The binder covers a largely helical surface of a DUF4219 domain-containing protein from Pleosporales, where charged and nonpolar side chains lie together, bordered by loops. It is a 126-residue nanobody that makes contact through its three variable loops, CDR1, CDR2 and CDR3. All structures and binding effects described here are predicted by a model, and none is an experimental finding.

Target sequence, possibly one domain of the protein: MATGSAVTRVTVILNTPDDWFNWIFLCRDFAKDHKIWQYVNPDTPKESLPDLEAANPKPQLTDYKARASKLSDLSTEDRDSYRWEVEQWRLDEITLQKQERALVQLNTEITRSIATRHLYLIQDLPTVYDRLVALKKQFCPSTADRSRDLIVRGCAKYAGAW

Starting nanobody: QVQLQESGGGLVQAGGSLRLSCAASGNTDGIFKMGWYRQAPGKERELVASISWYGRTNYADSVKGRFTISRDNAKNTVYLQMNSLKPEDTAVYYCAAEALTTEGGVFDPSESYIYWGQGTQVTVSS

This is the structural model for those sequences.
């Protein structure tokens, strides 16, 4: 009987720049498995992130008829369409709530998987995205300086794999 | 264990406003949603408003447009701004925090547990 753990944890501790690429690949694998990478990818400009706060807006009666305030204001056909849209919304909402729980889990696993002396870099950053941006800046230097330092080559090697 | 400290309840005339606060303390790093429930005498406890860690909100139909929930993640605190209060809003208001459960010391995103505050009375007089 196979009894293996279904859950893989980030097991690499981020301590030096040499740890960055193994560490971030594990974070990315978790995020992709839970379909949350689009919310946390540190290479995405902040203004281009999907707006999680506004995701999956609930259908409104006024989508079908201006000034509608109750279901009986709609025709029978529009009531049926509205009810179908609300049911699709409910299904999407279940998926989105699972993603939000995974974001919280990843946030805590980041805290547990960096060396204690680095916690100050993220302790005031509430989101996974902001934490990954800060950690990337510290451990994966800009490619603009690659000719002076071997650290730049390591960062550039993995930048496209995201 | 998570502890929830509520404040801000009281007596107010119809049409008035109150602001409730709930601060979470203890082992808070698994909390992904906080909110407010209320229970009037002889009625079941009902959701009033909730807010996720990432700011997604949900409101009971009876309070939409009058109540606003907000969150300060740095303080692990949620606020419920209650405007245009009505006598039917009279109830005990309970803060709730929904947190991931653990399995062998590791959080499981498919499972959750709800912590409850002690409740704060809100009374709206006509």
């Amino acid at each position: 009987m196979a009894t293996g753990s279904a859950v893989t944890r980030v097991t690499v501790i981020l301590n030096t720049p040499d740890d960055w690429f193994n560490w971030i690949f594990l974070c990315r694998d978790f995020a992709k498995d839970h379909k949350i990478w689009q919310y946390v990818n540190p290479d995405t400009p902040k203004e281009s992130l999907p707006d999680l706060e506004a995701a999956n807006p609930k259908p409104q009666l006024t989508d079908y008829k201006a000034r509608a305030s109750k279901l009986s204001d709609l025709s029978t056909e529009d009531r049926d369409s509205y009810r179908w849209e609300v049911e699709q919304w409910r299904l999407d909402e279940i998926t989105l709530q699972k993603q939000e729980r995974a974001l919280v889990q990843l946030n805590t696993e980041i805290t547990r998987s960096i060396a204690t002396r680095h916690l100050y870099l993220i302790q005031d950053l509430p989101t996974v995205y902001d934490r990954l941006v800060a950690l990337k800046k510290q451990f994966c230097p800009s490619t603009a300086d690659r000719s002076r330092d071997l650290i730049v080559r390591g960062c550039a090697k993995y930048a496209g794999a995201w | 264990q998570v502890q929830l400290q509520e404040s801000g309840g009281g007596l107010v005339q119809a049409g008035g406003s109150l602001r409730l606060s709930c601060a979470a303390s203890g082992n808070t790093d698994g909390i992904f949603k906080m909110g407010w429930y209320r229970q009037a005498p002889g009625k079941e406890r009902e959701l009033v408003a909730s807010i996720s860690w990432y700011g997604r909100t949900n409101y009971a139909d009876s309070v939409k447009g009058r109540f606003t929930i907000s969150r300060d993640n740095a303080k692990n605190t949620v606020y419920l701004q209650m405007n245009s209060l009505k006598p039917e809003d009279t109830a005990v208001y309970y803060c709730a925090a929904e947190a991931l459960t653990t399995e062998g010391g590791v959080f499981d995103p498919s499972e959750s547990y709800i912590y409850w505050g002690q409740g704060t009375q809100v009374t709206v007089s006509s």

Numbering is sequential along each chain and follows no antibody scheme. Changed residues belong to the binder, and the partners they touch belong to the target. Each candidate is compared with the working design, the best so far, which stays in place unless a replacement is stated.

The first candidate is p.Phe32Leu/p.Tyr54Lys. In CDR1, Phe32 rests on Arg101 and Val104; in CDR2, Tyr54 lies against Leu52, Leu103 and Thr127 and hydrogen-bonds to the Val128 backbone. The predicted effect is to weaken binding greatly. No reliable complex emerges, perhaps because lysine brings charge among nonpolar side chains, although both aromatic rings are lost together.

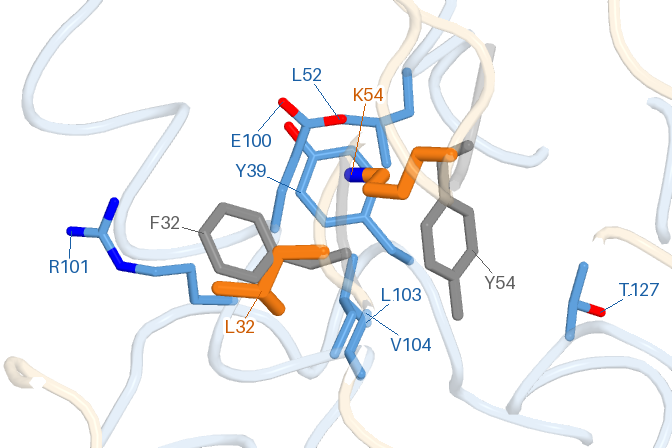
Changes p.Phe32Leu/p.Tyr54Lys laid onto the earlier pose, with old side chains gray, new ones orange and target residues, including Leu52, Leu103 and Val104, blue. Here and below, any dashes link polar atoms that lie close in one sampled model; the text follows the consensus of the predictions, so the two can differ.

Next, p.Ile31Met/p.Tyr54Phe/p.Gly55Arg removes the Tyr54 hydroxyl and replaces residues that graze Val104 and Glu53, respectively. The model flags a possible loss of affinity. Arg55 meets Glu53 and Phe54 retains Leu52 and Leu103, but the Val128 bond disappears, as does the bond from binder Trp53 to Pro126. The hydroxyl may help seat CDR2.

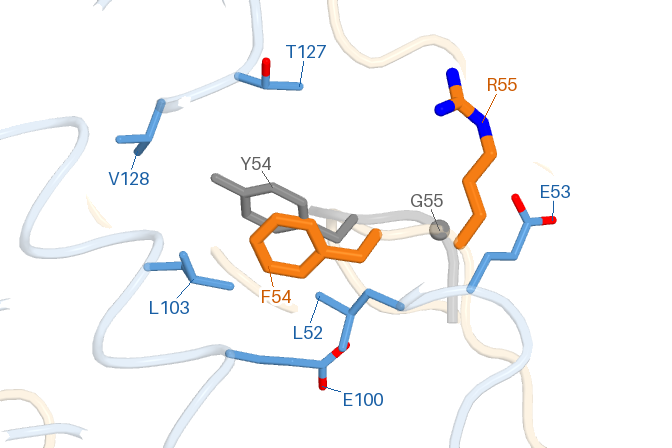
Changes p.Tyr54Phe/p.Gly55Arg beside target Leu52, Glu53, Leu103 and Val128.

In p.Trp53Tyr/p.Asn58Lys/p.Val106Ile, the original Trp53 covers Val104 and Pro126, Asn58 has no steady partner, and Val106 in CDR3 touches Arg9. These changes reduce predicted binding. Tyr53 preserves the tryptophan's contacts, while Ile106 moves to Phe30, Leu106 and Glu109, and binder Pro109 stops packing on Arg101. The cost may therefore lie in CDR3.

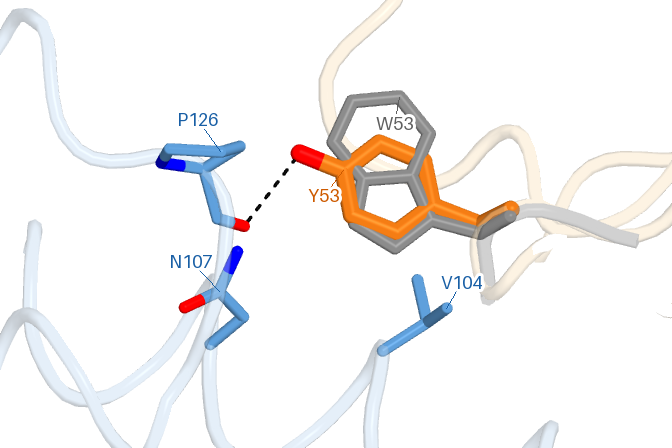
Change p.Trp53Tyr beside target Val104, Asn107 and Pro126.

Candidate p.Lys33Leu/p.Ser52His/p.Tyr54Leu alters Lys33, which brushes Gln97, Ser52, which hydrogen-bonds to Glu100, and Tyr54 in its site by Leu103. Binding is expected to weaken sharply. The model cannot place the binder with confidence; histidine may crowd Glu100, and leucine cannot reproduce the tyrosine's hydrogen bond.

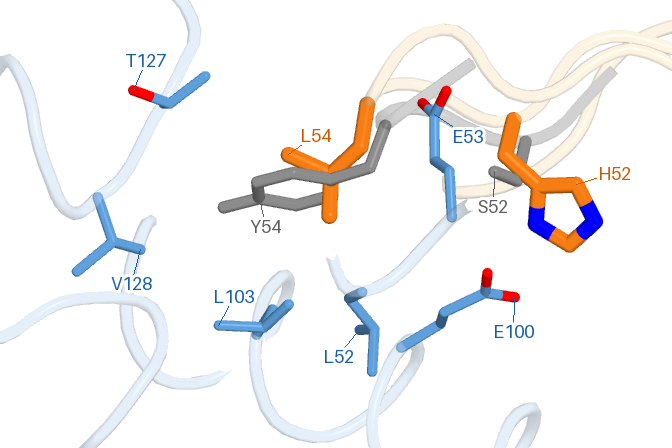
Changes p.Ser52His/p.Tyr54Leu beside target Leu52, Glu100 and Leu103.

With p.Gly30Val/p.Tyr54Ile/p.Pro109Trp, Tyr54 changes alongside Gly30, which skims Val104, and Pro109, which lies on Arg101 and Gln105. The prediction points to lower affinity. Trp109 reaches His34 and Lys98, but Ile54 loses Leu103, Thr127 and Val128, and binder Trp53 leaves Pro126. A shorter, branched side chain probably fills the tyrosine's site poorly.

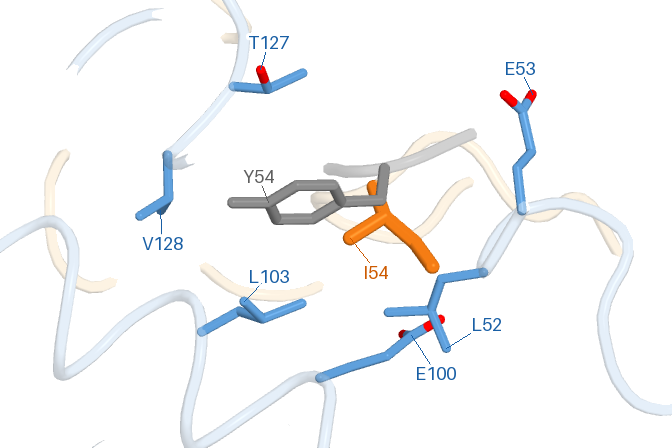
Change p.Tyr54Ile beside target Leu52, Glu100 and Leu103.

Changes p.Trp53Ile/p.Pro109Leu remove the ring covering Val104 and Pro126 and the proline against Arg101 and Gln105. In this binder, they lower modelled affinity. Leu109 still holds Arg101, but Ile53 keeps only Val104, and binder Tyr54 loses its Val128 bond. A new salt bridge from binder Glu98 to Arg101 apparently cannot compensate.

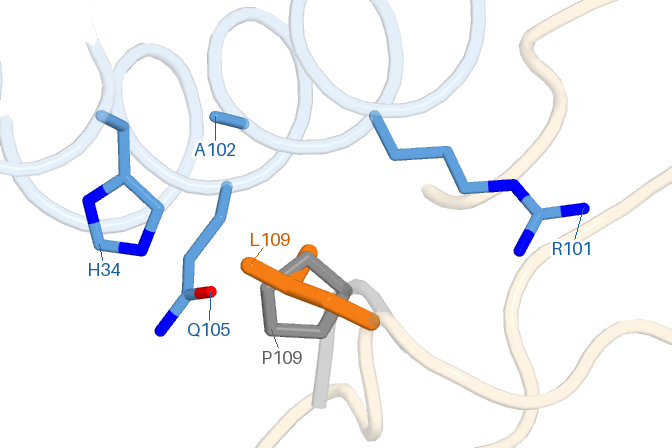
Change p.Pro109Leu beside target Arg101, Ala102 and Gln105.

Candidate p.Tyr54Lys/p.Asp108Gly pairs replacement of the tyrosine at Leu52 and Leu103 with that of an aspartate barely reaching Gln105. The computed effect is much weaker binding, without a dependable pose. Lysine at 54 has now accompanied this result twice, making it the likelier cause, though glycine could also loosen CDR3.

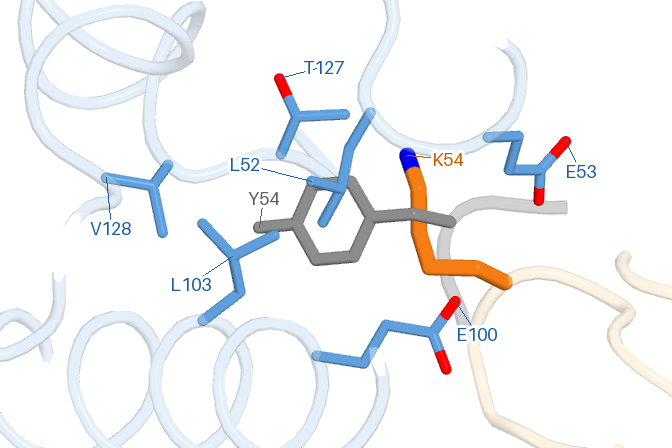
Change p.Tyr54Lys beside target Leu52, Leu103 and Val128.

In p.Asp29Leu/p.Tyr54Asn/p.Phe107Gln, Tyr54 is replaced along with Asp29, lightly touching Val104, Thr108 and Arg112, and Phe107, lying on Gln105 and Thr108. The model signals a large affinity loss. Again no convincing arrangement appears, plausibly because two packing rings give way to smaller polar amides.

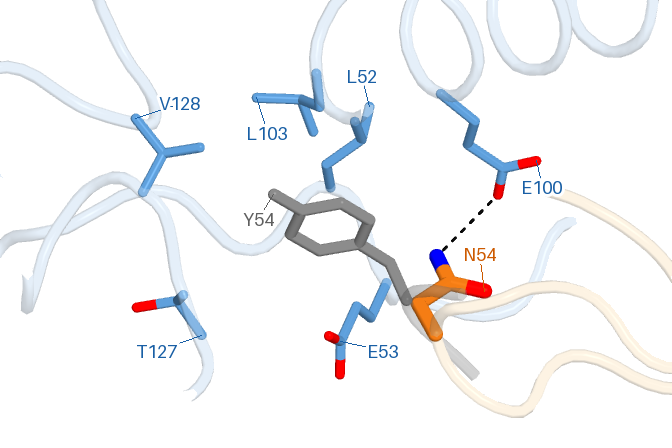
Change p.Tyr54Asn beside target Leu52, Leu103 and Thr127.

Changes p.Val106Ile/p.Phe107Tyr modestly enlarge the CDR3 residues on Arg9 and on Gln105 and Thr108. They leave predicted binding about the same. Ile106 makes only glancing contacts, and Tyr107 retains packing on Gln105. Binder Tyr54 loses its Val128 bond here too, so that bond alone seems not to decide the outcome.

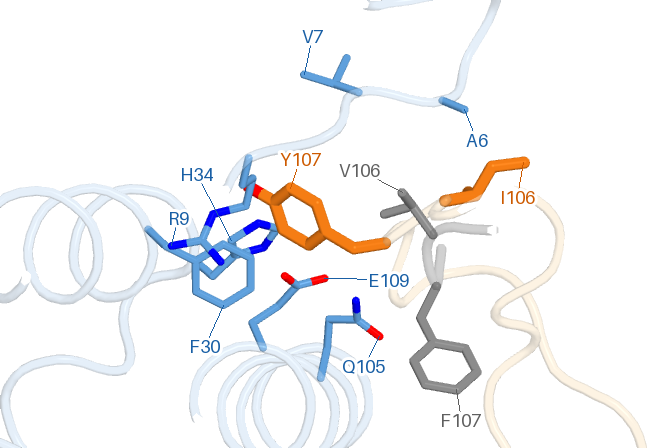
Changes p.Val106Ile/p.Phe107Tyr near target Ala6, Arg9 and Gln105.

Candidate p.Phe32Tyr/p.Pro109Tyr replaces two neighbors of Arg101, which also touch Val104 and Gln105, respectively. Expected binding is essentially unchanged. Tyr32 keeps the phenylalanine's partners, while Tyr109 gives up Arg101 and hydrogen-bonds to His34, possibly an even exchange.

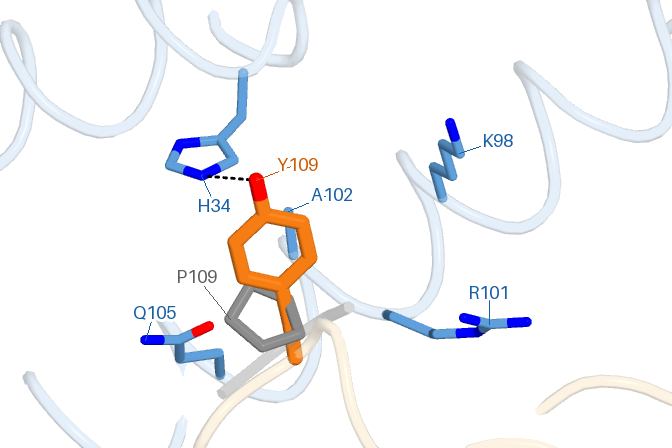
Change p.Pro109Tyr near target His34, Arg101 and Gln105.

In p.Gly105Asp/p.Pro109Lys, charges replace Gly105, whose backbone bonds to Arg112, and the proline on Arg101. The model indicates a possible drop in affinity. Asp105 finds no stable partner and Lys109 scarcely reaches Arg101. Losing glycine's flexibility may distort the loop, and lysine may be repelled by the arginine.

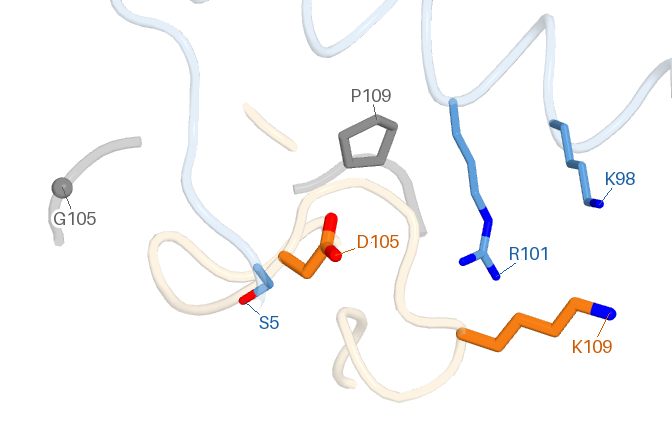
Changes p.Gly105Asp/p.Pro109Lys near target Ser5, Lys98 and Arg101, with the old binder laid onto the new pose.

Changes p.Asp29Ser/p.Val106Tyr/p.Asp108Ser replace the valine on Arg9 and two aspartates with marginal contacts, near Thr108 and Gln105, respectively. They boost predicted binding, and this candidate becomes the working design. The pose shifts: Tyr106 lies against Thr11, Arg112 and Ser113 and bonds to the Arg112 backbone, the Ser108 backbone bonds to Gln105, and binder Phe107 gains Leu26 and Phe30. Broader CDR3 packing may outweigh the loss of CDR2 contacts with Pro126 and Thr127.

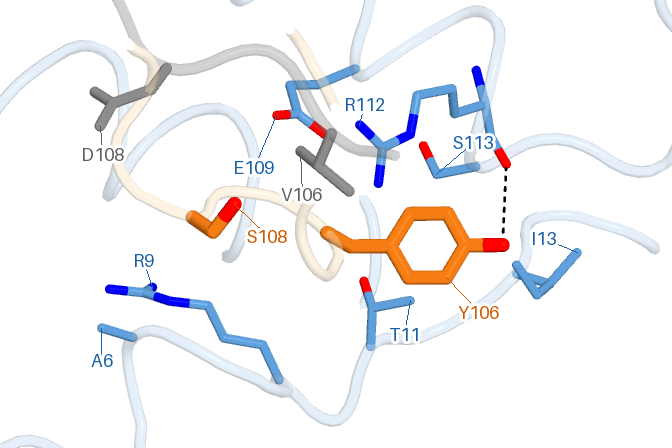
Changes p.Val106Tyr/p.Asp108Ser near target Thr11, Arg112 and Ser113, with the old binder laid onto the new pose.

Candidate p.Phe32Asn/p.Trp53Tyr alters Phe32, on Arg101 and Val104, and Trp53, now packing only on Val104. The modelled effect is stronger binding, and both changes are carried forward. Tyr53 recovers Pro126 and its backbone bond, Asn32 keeps Val104, and binder Glu98 forms a salt bridge with Arg101. Smaller residues may let the loops settle closer. Tyr53 also appeared in a weaker candidate, so its accompanying changes seem to matter.

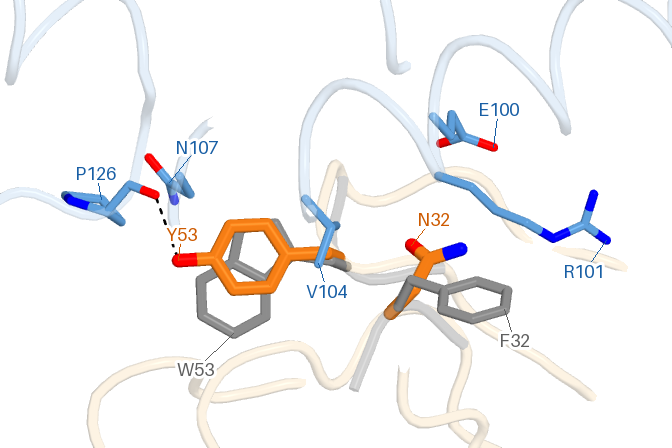
Changes p.Phe32Asn/p.Trp53Tyr beside target Arg101, Val104 and Pro126.

Changes p.Tyr54Phe/p.Tyr106Ile remove two tyrosines, one on Leu52, Leu103 and Thr127, the other on Thr11 and Arg112. The model flags a steep fall in affinity. Phe54 loses Thr127, Ile106 packs only on Ser113, and binder Gly105 releases Arg112. Two separate parts of the interface probably loosen at once.

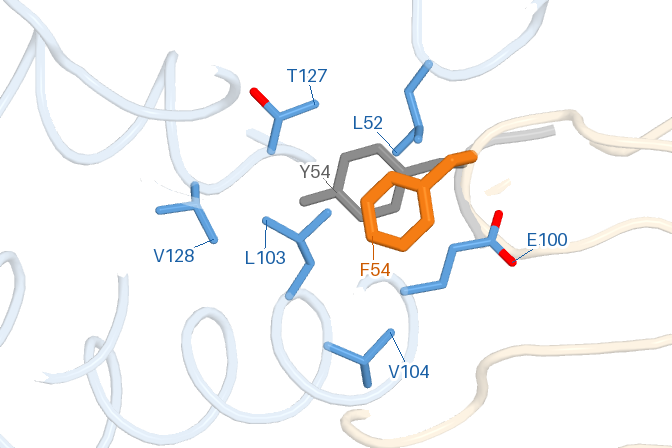
Change p.Tyr54Phe beside target Leu52, Leu103 and Thr127.

In p.Lys33Leu/p.Ser52Val/p.Ser108Trp, nonpolar residues replace the lysine near Gln97 and the serines bonded to Glu100 and Gln105. They greatly reduce expected binding. Val52 touches Glu100 without a hydrogen bond, Trp108 makes little contact, and binder Tyr54 and Arg56 both leave Leu52. Covering a carboxylate with a nonpolar group is a plausible penalty.

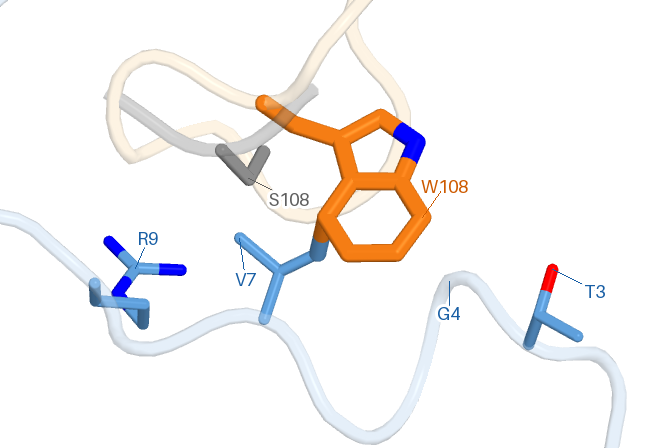
Change p.Ser108Trp near target Thr3, Gly4 and Val7.

Candidate p.Leu100Val/p.Ser108Asp shortens the CDR3 leucine on Arg101, Val104 and Gln105 and restores aspartate in place of the serine bonded to Gln105. Binding is predicted to strengthen, making this the working design. The pose shifts again: Val100 keeps Arg101 and Val104, Asp108 hydrogen-bonds to Thr3, and binder Tyr54 bonds to Val128. CDR3 gives up its bonds to Arg112 and appears to settle along the target's N-terminal segment, though neither change can be credited separately.

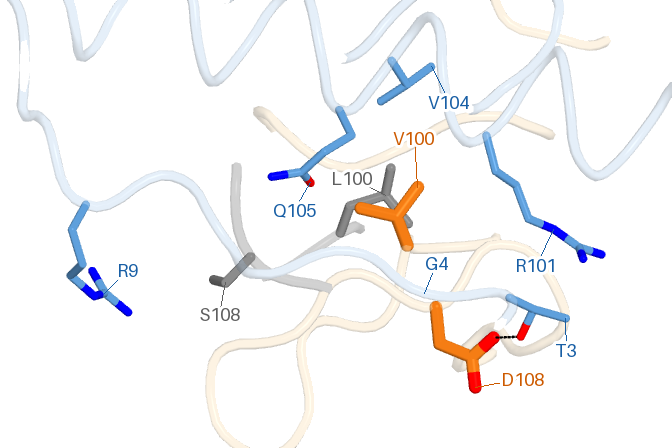
Changes p.Leu100Val/p.Ser108Asp near target Thr3, Arg101 and Val104.

Changes p.Ser52Asn/p.Gly105Glu replace the serine at Glu100 and the glycine now bonded backbone to backbone with Val7. The prediction suggests an affinity loss. Glu105 has no steady contact, echoing the earlier aspartate. Asn52 preserves the Glu100 bond, yet binder Arg56 loses contacts with Leu52, Ala55 and Glu100, so small size may matter at both positions.

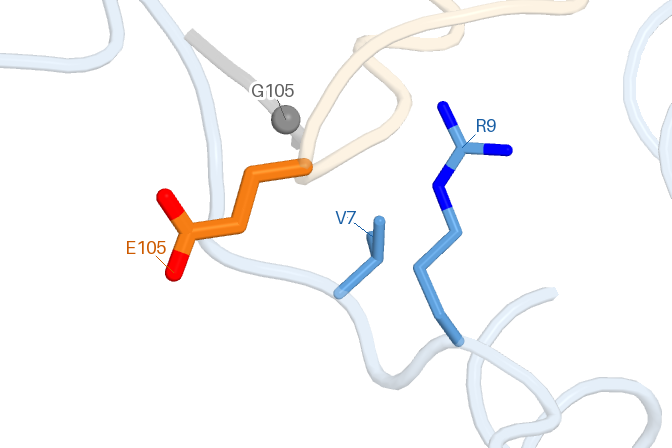
Change p.Gly105Glu near target Val7 and Arg9.

Candidate p.Tyr53Arg/p.Arg56His replaces the tyrosine on Val104 and Pro126 and the arginine that forms salt bridges with Glu93 and Glu100. In this binder, the pair severely reduces predicted binding, leaving no trustworthy pose. Histidine is shorter and mostly uncharged, so it probably cannot span the glutamates, while arginine may suit the nonpolar patch poorly.

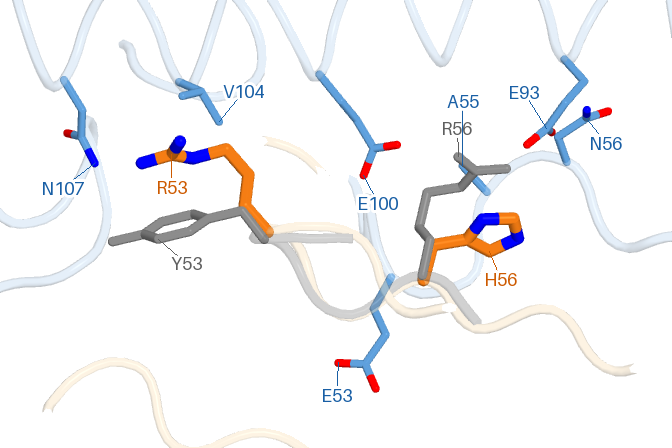
Changes p.Tyr53Arg/p.Arg56His laid onto the earlier pose near target Glu93, Glu100 and Val104.

The best design overall carries p.Asp29Ser/p.Phe32Asn/p.Trp53Tyr/p.Leu100Val/p.Val106Tyr, with position 108 back at aspartate. Its interface is modelled confidently, and its predicted binding is far better than at the start.

Final nanobody: QVQLQESGGGLVQAGGSLRLSCAASGNTSGINKMGWYRQAPGKERELVASISYYGRTNYADSVKGRFTISRDNAKNTVYLQMNSLKPEDTAVYYCAAEAVTTEGGYFDPSESYIYWGQGTQVTVSS

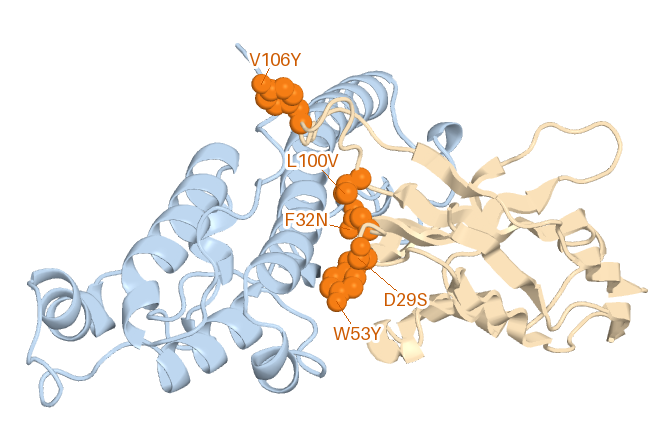
The final complex, with the target pale blue, the binder pale orange and side chains differing from the start as orange spheres.

Because changes always come in groups, preferences at single positions remain inferences. The predictions favor a CDR2 with a small hydrogen-bonding serine at 52 facing target Glu100, an aromatic ring at 53 over Val104 and Pro126, tyrosine at 54 against Leu52 and Leu103, and a long, positive arginine at 56 between Glu93 and Glu100. Every candidate that replaces Ser52 or Tyr54 fares worse.

In CDR3, they favor Glu98 and a compact Val100 at target Arg101, glycine at 105 for backbone pairing with Val7, and aromatic residues at 106 and 107, ultimately against Ser5 and Ala6 and against Phe30 and His34, respectively. Asp108 and Pro109 complete the contact near target Thr3, while CDR1 accommodates small polar residues at 29 and 32. The predictions argue against larger residues at binder position 52, acidic residues at 105, lysine at 109, and exchanging the CDR2 rings for aliphatic or charged side chains.